Client: What surface of the target does the antibody cover?

Consultant: A helical face, mixing aromatic and charged side chains, on a toxin-antitoxin system protein from Eubacteriales. Structures and binding effects here are computed, not measured, and may be mistaken.

Client: Here is the target: MSISKEKFDEIKSRYSTLLILEADPIEALNFVHDLLYAEADAIKENEPYATVSIKRLESAAYEVFALGHEVEDLI

And the starting antibody, numbered sequentially along each chain: VH: QVQLQESGPGLVKPSETLSLTCAVSGYSISRLYALGWIRQPPGKGLEWIGSIAGSRYTNYNPSLKSRVTISVDTSKNQFSLKLSSVTAADTAVYYCAGKELKKDYIENWGQGTLVTVSS VL: QSVLTQPPSVSAAPGQKVTISCSGSSSNIGDNDVSWYQQLPGTAPKKLIYDNSNRPSGIPDRFSGSKSGTSATLGITGLQTGDEADYYCGTYDTFSELVFGGGTKLEIK

Predicted structure:
């Protein structure tokens, strides 16, 4: 994981209910979305030629975001 | 159907901050994934200013990055652009745009608003 | 100055066909999918082609796109006077920056 501990803790703090992940799938998906983008940003800073990895992470973040809304529509 | 509408002052003095708001109607802004701003100087081409994904992850044009802030206000169903320290080179039509989930090939663009930087 | 190069203008008669080229580099068109936009006079741009060759719903099949190497091409057949517009290519570059071509004015004569 190339993101810093401080960034990880910042993201975790947005989702105080993540300690109860099985109880709120929308919060879990939002946490995963935030981590994917934070990793993409860390790669942009540290590995400027890793454009394929950045695009894959951003695409995964999009799919997680879209899945969260599909789940929300079902519940 | 999603509709976007730009608003803000049409005239800004040099060295001041250009501030625009994009109001989204017909759809919750929280369900738009990528929200962005594009500008077009009169008689010239399109220039991407920046975008925000998931209401918090910004990506800015490197030539403008030091002067640009894009933010989202989900409670008002709006997002905004601030461009600081403007000059005459920032005179352009400014468009906001948003991408609906599952319609990943169509952005919805606002009608555009002309901002002139002049004394 | 635009990152992607397009001819400034093209022209053709109604019913004819044109192609509009878009030239880039390995860091943008070479590695990334290309979109095309139509801007009718006095209006906002509208996406015509995404992912190099796909048409959004409602775009007629006389609009086509392709990509080869570091270049992309928009094809328009059966030209109509309503096709008179500016056409832009767009793609990502290194660091997920969105870049556009300088635009091509299509004149129907």
């Amino acid at each position: 994981m190339s993101i810093s501990k401080e960034k990880f803790d910042e993201i975790k703090s947005r989702y105080s209910t993540l300690l109860i992940l099985e109880a709120d799938p929308i919060e879990a998906l939002n946490f995963v979305h935030d981590l994917l983008y934070a990793e993409a940003d860390a790669i942009k800073e540290n590995e400027p030629y890793a454009t394929v990895s950045i695009k894959r992470l951003e695409s995964a973040a999009y799919e997680v975001f879209a899945l969260g809304h599909e789940v929300e529509d079902l519940i | 159907q999603v509709q976007l509408q730009e608003s803000g002052p049409g005239l800004v003095k040099p060295s001041e901050t250009l501030s625009l708001t994009c109001a989204v109607s017909g759809y919750s802004i929280s369900r738009l994934y990528a929200l962005g701003w594009i500008r077009q100087p009169p008689g010239k081409g399109l220039e991407w200013i920046g975008s925000i994904a998931g209401s918090r992850y910004t990506n800015y044009n490197p030539s403008l990055k030091s002067r640009v802030t894009i933010s989202v206000d989900t409670s008002k169903n709006q997002f905004s652009l601030k461009l600081s320290s403007v000059t005459a080179a920032d005179t352009a039509v400014y468009y906001c745009a948003g991408k609906e989930l599952k319609k990943d090939y169509i952005e919805n663009w606002g009608q555009g608003t002309l901002v002139t930087v002049s004394s | 100055q635009s990152v992607l190069t397009q001819p400034p203008s093209v022209s053709a008669a109604p019913g004819q066909k044109v192609t509009i080229s878009c030239s880039g580099s390995s860091s943008n068109i070479g590695d990334n999918d290309v979109s095309w936009y139509q801007q009718l006079p006095g209006t906002a741009p509208k996406k015509l082609i995404y992912d190099n060759s796909n048409r959004p719903s409602g775009i007629p099949d006389r609009f086509s796109g392709s990509k080869s190497g570091t270049s992309a091409t928009l094809g328009i057949t059966g030209l109509q006077t309503g096709d008179e517009a500016d056409y832009y290519c767009g793609t990502y570059d290194t660091f997920s920056e969105l870049v556009f071509g300088g635009g091509t004015k299509l004149e129907i004569k």

With that as the baseline, what about heavy-chain Y33H and Y57Q with light-chain N32T and S96D?

Consultant: The baseline has no reliable pose, so its contacts in these CDRs, the binding loops, are unknown. The mutant is predicted to destabilize the complex. It also lacks a pose, leaving the cause open.

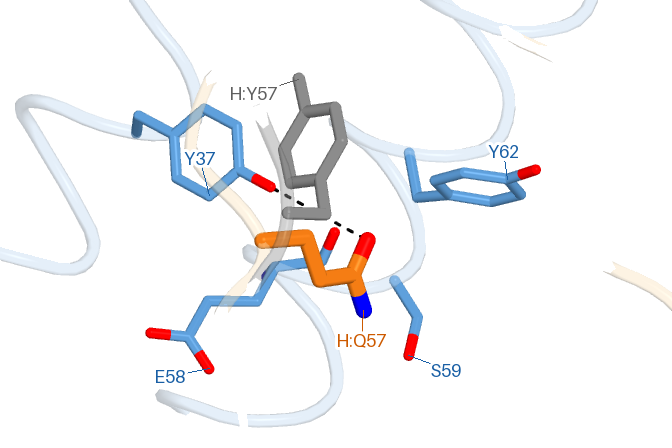
Heavy-chain Y57Q with target Y37, E58, S59 and Y62; old side chains are gray, new ones orange and target residues blue. Dashes in these pictures mark polar contacts in a single prediction; the text follows the consensus of the predictions, so the two can differ.

Client: And heavy-chain S30V, R31V, L32I and Y33F?

Consultant: These make CDR-H1, whose partners are unknown, more hydrophobic. Destabilization is predicted, with no dependable contacts to explain it.

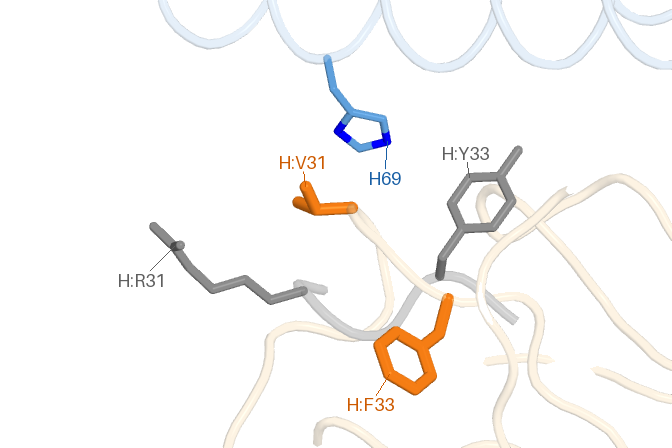
Heavy-chain Y33F and R31V with target H69.

Client: How about heavy-chain G54S, Y57I and L101P?

Consultant: The first two sit in CDR-H2 and the last in CDR-H3, none with known contacts. Together they are expected to destabilize the complex, and the placement stays uncertain.

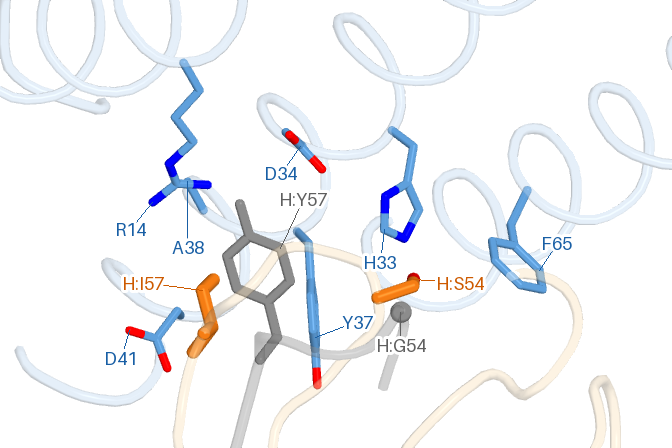
Heavy-chain Y57I and G54S with target H33, D34, Y37 and F65.

Client: Heavy-chain R56S and L101M, plus light-chain S96Q?

Consultant: Again the old residues cannot be placed. The prediction is a less stable complex. A positive charge is gone, but without a pose I cannot blame that.

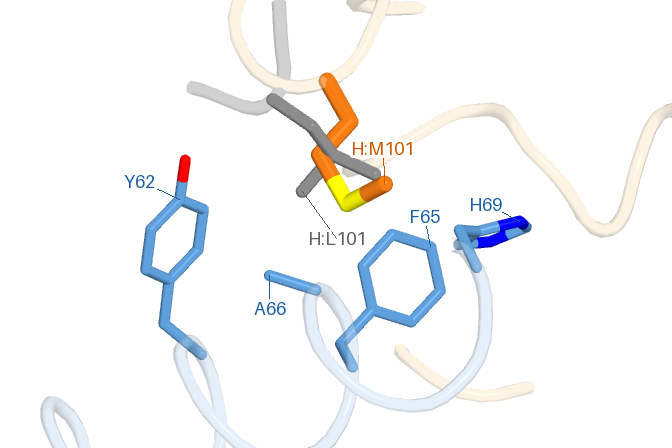
Heavy-chain L101M with target Y62, F65, A66 and H69.

Client: What of heavy-chain L32F, A53S and N59M?

Consultant: These span CDR-H1 and CDR-H2, with no established partners. Predicted stability is essentially unchanged. No convincing pose emerges, and the baseline stays.

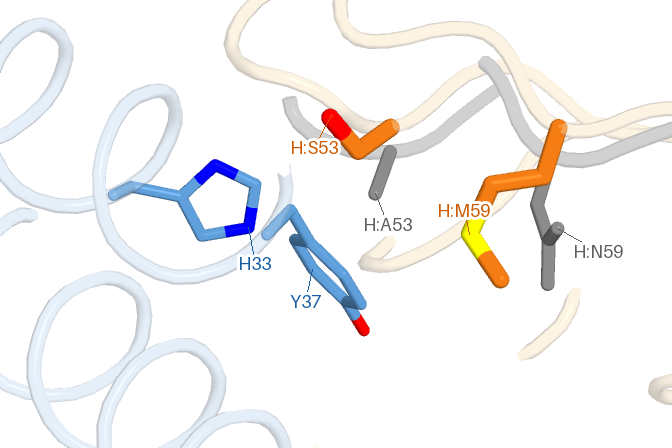
Heavy-chain N59M and A53S with target H33 and Y37.

Client: Suppose heavy-chain Y33F, G54N and L101F.

Consultant: Each heavy-chain loop gets an edit, at positions with unknown contacts. This mutant is predicted to destabilize the complex, and its uncertain placement offers no reason.

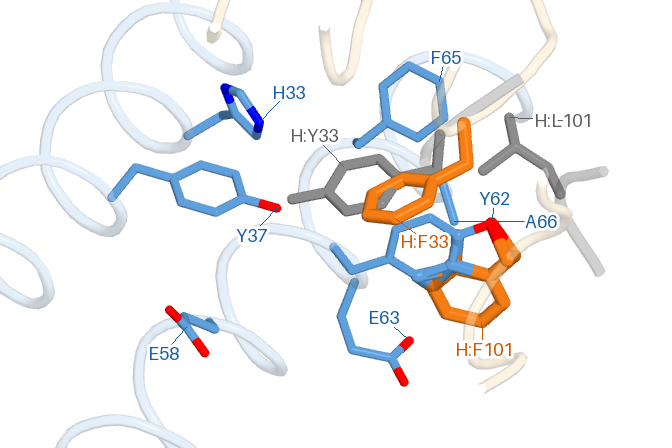
Heavy-chain L101F and Y33F with target H33, Y62, F65 and A66.

Client: And heavy-chain A53L, Y57I and K103E?

Consultant: The old residues, in CDR-H2 and CDR-H3, have no assignable contacts. These edits are predicted to stabilize the complex, so this becomes the baseline. A credible pose appears: heavy-chain L53 rests against target Y37, and I57 against target H33, D34 and Y37. Heavy-chain E103 has no lasting partner. Branched hydrophobic side chains plausibly suit the tyrosine ring, though Y57I also appeared in a losing mutant, and no edit is isolated.

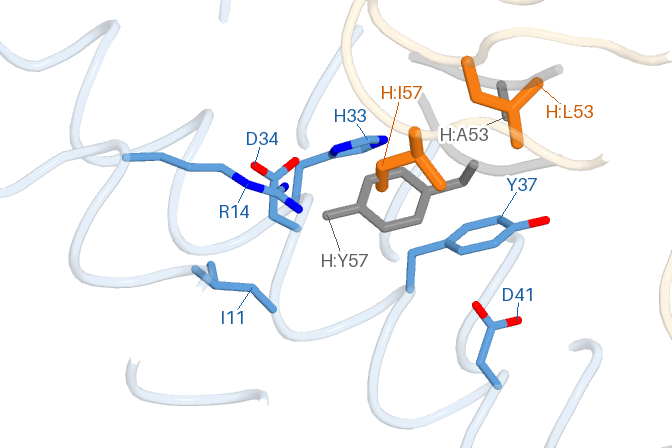
Heavy-chain Y57I and A53L with target H33, D34 and Y37.

Client: What about heavy-chain G54S and E100R with light-chain D93P?

Consultant: Heavy-chain G54 grazes target F65, and E100 grazes target Y62; light-chain D93 has no stable contact. Predicted stability holds about level, so the baseline stands. The serine settles against target F65, the arginine finds no partner, and the proline brushes target K55 and E58. Elsewhere the light chain gains hydrogen bonds to target T51 and K55 but loses one to K44, so the changes may cancel.

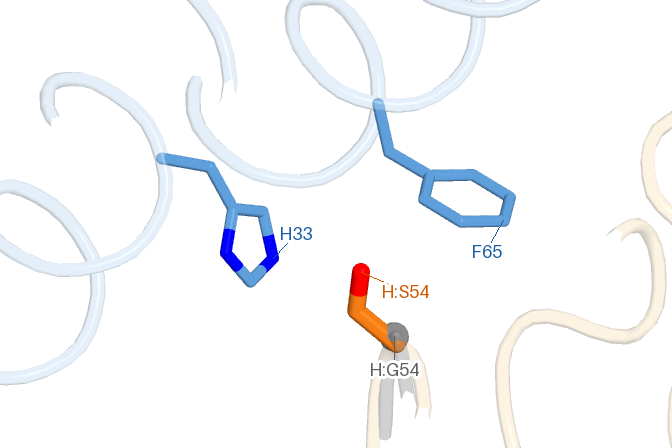
Heavy-chain G54S with target H33 and F65.

Client: Heavy-chain L101K with light-chain N32V and S96N?

Consultant: Heavy-chain L101 lies against target Y62, F65, A66 and H69. Light-chain N32 hydrogen-bonds to target K55, and S96 to target K44 and E58. The mutant is predicted to destabilize the complex. The pose becomes unreliable, perhaps because lysine brings charge to a largely hydrophobic patch and valine's side chain cannot hydrogen-bond.

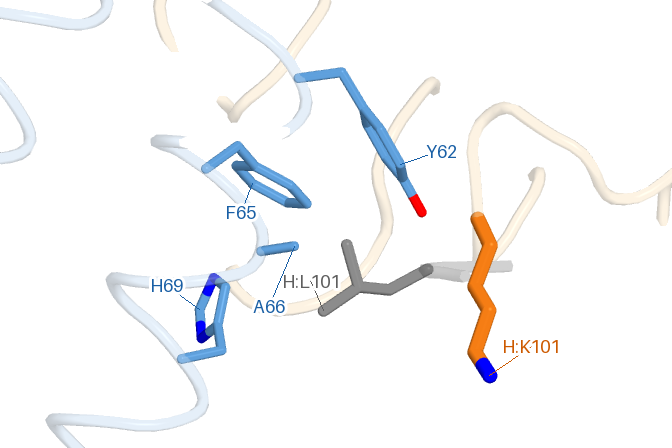
Heavy-chain L101K with target Y62, F65, A66 and H69.

Client: How do heavy-chain I57V, L101F and E103I fare?

Consultant: I57 contacts target H33, D34 and Y37, L101 covers the patch around target Y62, and E103 has no regular partner. A less stable complex is predicted, without a trustworthy pose. Valine may reach too little of the surface, or phenylalanine may fit poorly.

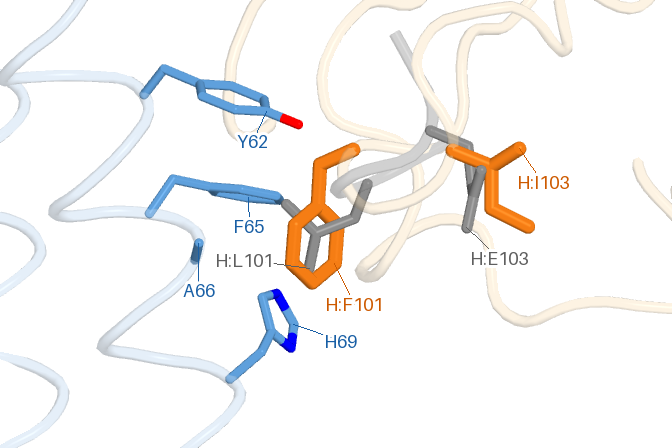
Heavy-chain L101F and E103I with target Y62, F65, A66 and H69.

Client: And heavy-chain S30W and L53F with light-chain F95W and S96N?

Consultant: Heavy-chain S30 hydrogen-bonds through the backbone to target H69, and L53 meets target Y37. Light-chain F95 leans on target K44, while S96 bonds to target K44 and E58. These edits are expected to destabilize the complex. No clear pose survives; every replacement is bulkier, so crowding is plausible.

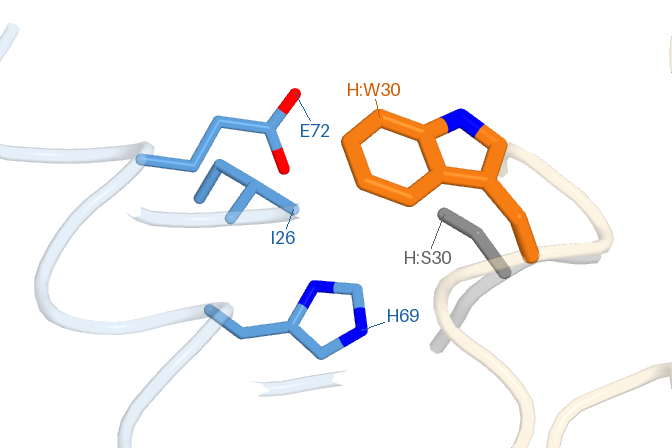
Heavy-chain S30W with target I26, H69 and E72.

Client: What about heavy-chain L32Q and L101P with light-chain D93P?

Consultant: Only heavy-chain L101 has steady contacts, with target Y62, F65, A66 and H69. The mutant is predicted to stabilize the complex and becomes the baseline. Heavy-chain P101 keeps only target Y62, Q32 skims target F65, and light-chain P93 skims target T51 and K55. Light-chain S96 loses its bond to target K44, but heavy-chain K102 and D104 gain salt bridges to target E63 and K55, respectively. Proline may shape CDR-H3 to present those charges, although both prolines appeared earlier in mutants that brought no gain.

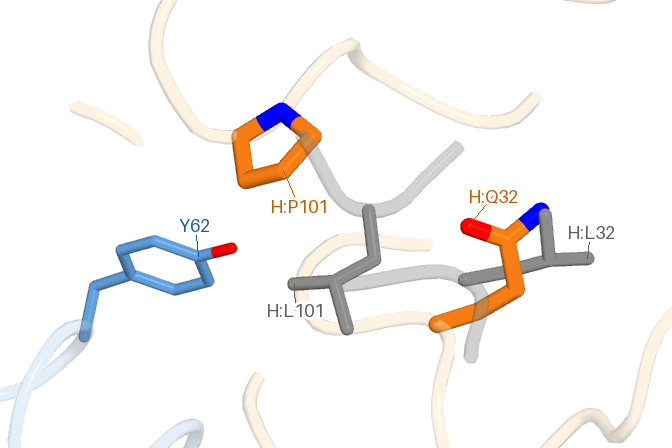
Heavy-chain L101P and L32Q with target Y62.

Client: Heavy-chain Y33L and R56K, plus light-chain D31Y?

Consultant: Heavy-chain Y33 hydrogen-bonds to target H33 and nestles against it, Y62 and F65. Heavy-chain R56 touches target N30, hydrogen-bonds to target H33 and forms a salt bridge with D34. Light-chain D31 bonds to target T51. The prediction is destabilization. The leucine loses steady contact, the lysine retains only the salt bridge, and the new tyrosine meets target V52. The pose shifts: heavy-chain Q32 gains bonds to target H33 and Y37, but CDR-H1 lets go of target H69 and D73. Leucine and lysine probably cannot replace the flat, hydrogen-bonding groups of tyrosine and arginine.

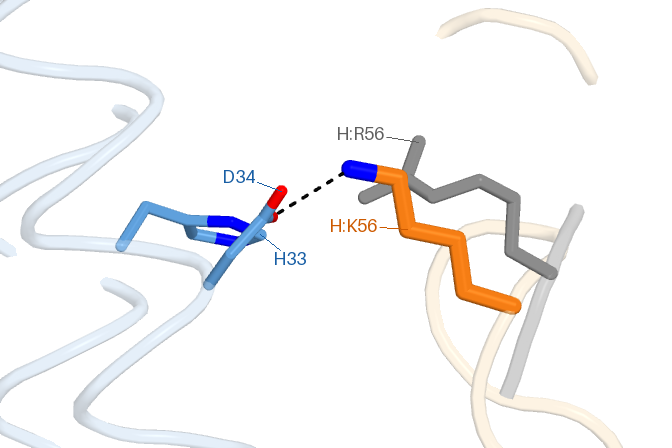
Heavy-chain R56K with target H33 and D34.

Client: And heavy-chain A34G, G54S, K99Q and E100R?

Consultant: G54 only grazes target F65, and the others have no persistent contact. This mutant is predicted to stabilize the complex greatly, making it the baseline. S54 now sits against target F65, while the other edited residues still lack partners. Heavy-chain R56 gains a hydrogen bond to the backbone of target N30, heavy-chain N59 bonds to target Y37, and light-chain D31 meets target V52, though heavy-chain P101 leaves target Y62. The contacts hardly explain so large a gain. G54S and E100R were in an earlier neutral mutant, so A34G, K99Q or the altered background may help position the loops.

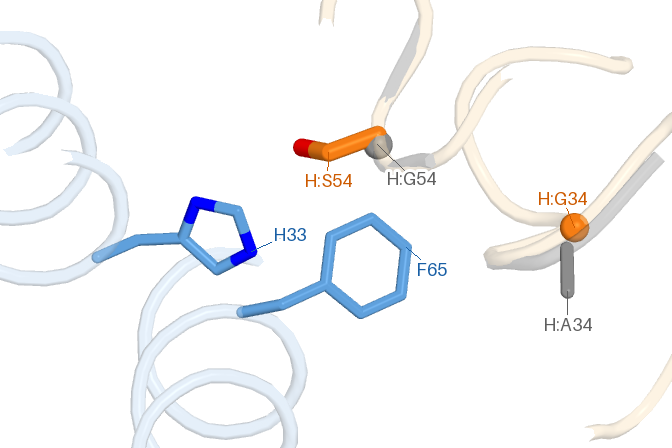
Heavy-chain G54S and A34G with target H33 and F65.

Client: What of heavy-chain S30P, P101K and D104T?

Consultant: S30 has its backbone bond to target H69, P101 brushes target K55, and D104 forms a salt bridge with that lysine. Strong destabilization is predicted, and the pose is no longer dependable. Removing an acid and adding a base near target K55 may turn attraction into repulsion, while moving prolines could reshape both loops.

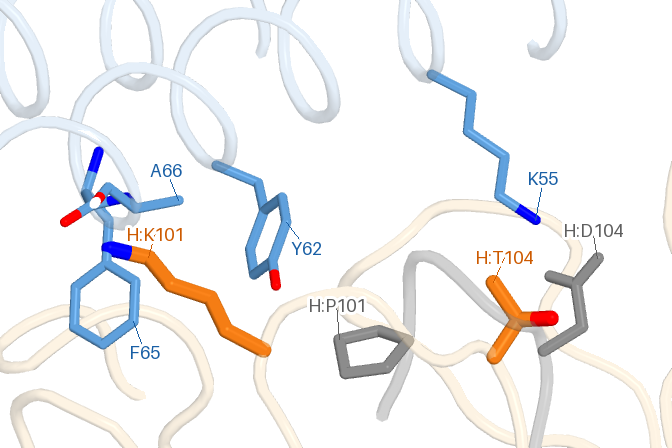
Heavy-chain P101K and D104T with target K55, Y62, F65 and A66.

Client: How about heavy-chain Y33W, P101E and K102Q?

Consultant: Y33 engages target H33, Y62 and F65, and P101 brushes target K55. K102 lies along target S59 and Y62 and pairs with E63. The mutant is predicted to destabilize the complex severely. Its placement is unresolved. Tryptophan may be too large, glutamine cannot form the salt bridge, and losing proline may loosen the loop.

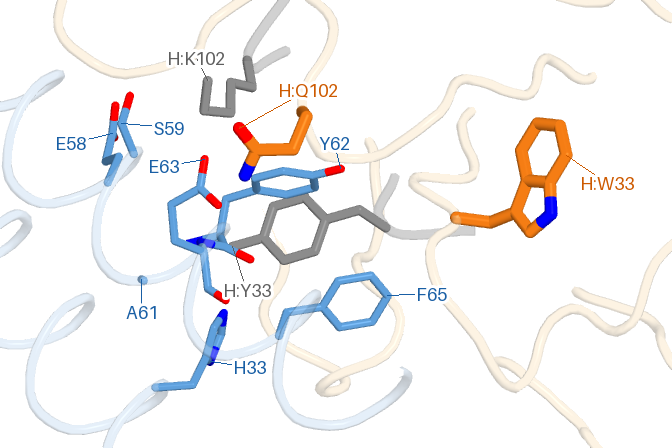
Heavy-chain Y33W and K102Q with target H33, S59, Y62, E63 and F65.

Client: Which design is best overall?

Consultant: The baseline carrying heavy-chain L32Q, A34G, A53L, G54S, Y57I, K99Q, E100R, L101P and K103E, with light-chain D93P. It is predicted to form a far more stable complex than the start, though confidence in its interface is only moderate.

Its sequence is: VH: QVQLQESGPGLVKPSETLSLTCAVSGYSISRQYGLGWIRQPPGKGLEWIGSILSSRITNYNPSLKSRVTISVDTSKNQFSLKLSSVTAADTAVYYCAGQRPKEDYIENWGQGTLVTVSS VL: QSVLTQPPSVSAAPGQKVTISCSGSSSNIGDNDVSWYQQLPGTAPKKLIYDNSNRPSGIPDRFSGSKSGTSATLGITGLQTGDEADYYCGTYPTFSELVFGGGTKLEIK

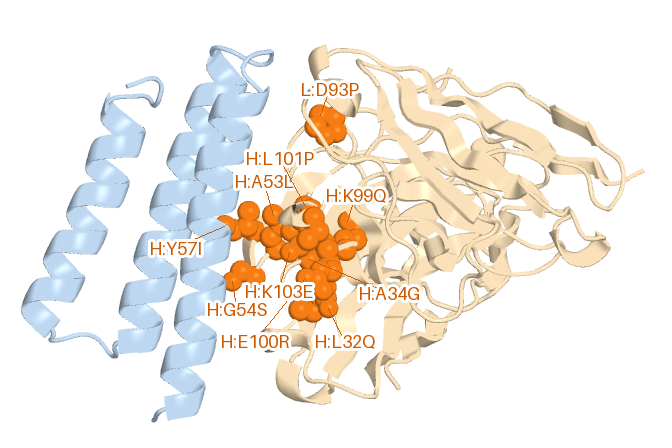
The final complex, with the target pale blue, the binder pale orange and side chains that differ from the start as orange spheres.

Client: So what does this target want?

Consultant: The predictions favor covering its aromatic residues: branched hydrophobic side chains at heavy-chain 53 and 57 against target Y37, tyrosine at heavy-chain 33 against target H33, Y62 and F65, and a small serine at heavy-chain 54 beside target F65. Light-chain F95 lies across target Y37, K55, E58, S59 and Y62.

They also favor matched charges: heavy-chain R31 with target E72 and D73, heavy-chain R56 with target D34, heavy-chain K102 with target E63, and heavy-chain D104 with target K55. Small polar residues add hydrogen bonds, heavy-chain N59 to target Y37 and light-chain N32 and S96 to target K55 and K44.

They argue against replacing heavy-chain Y33, breaking those charge pairs, putting a charge in place of heavy-chain P101, or enlarging several contact residues at once. Every mutant combines edits, so each single-position preference remains an inference.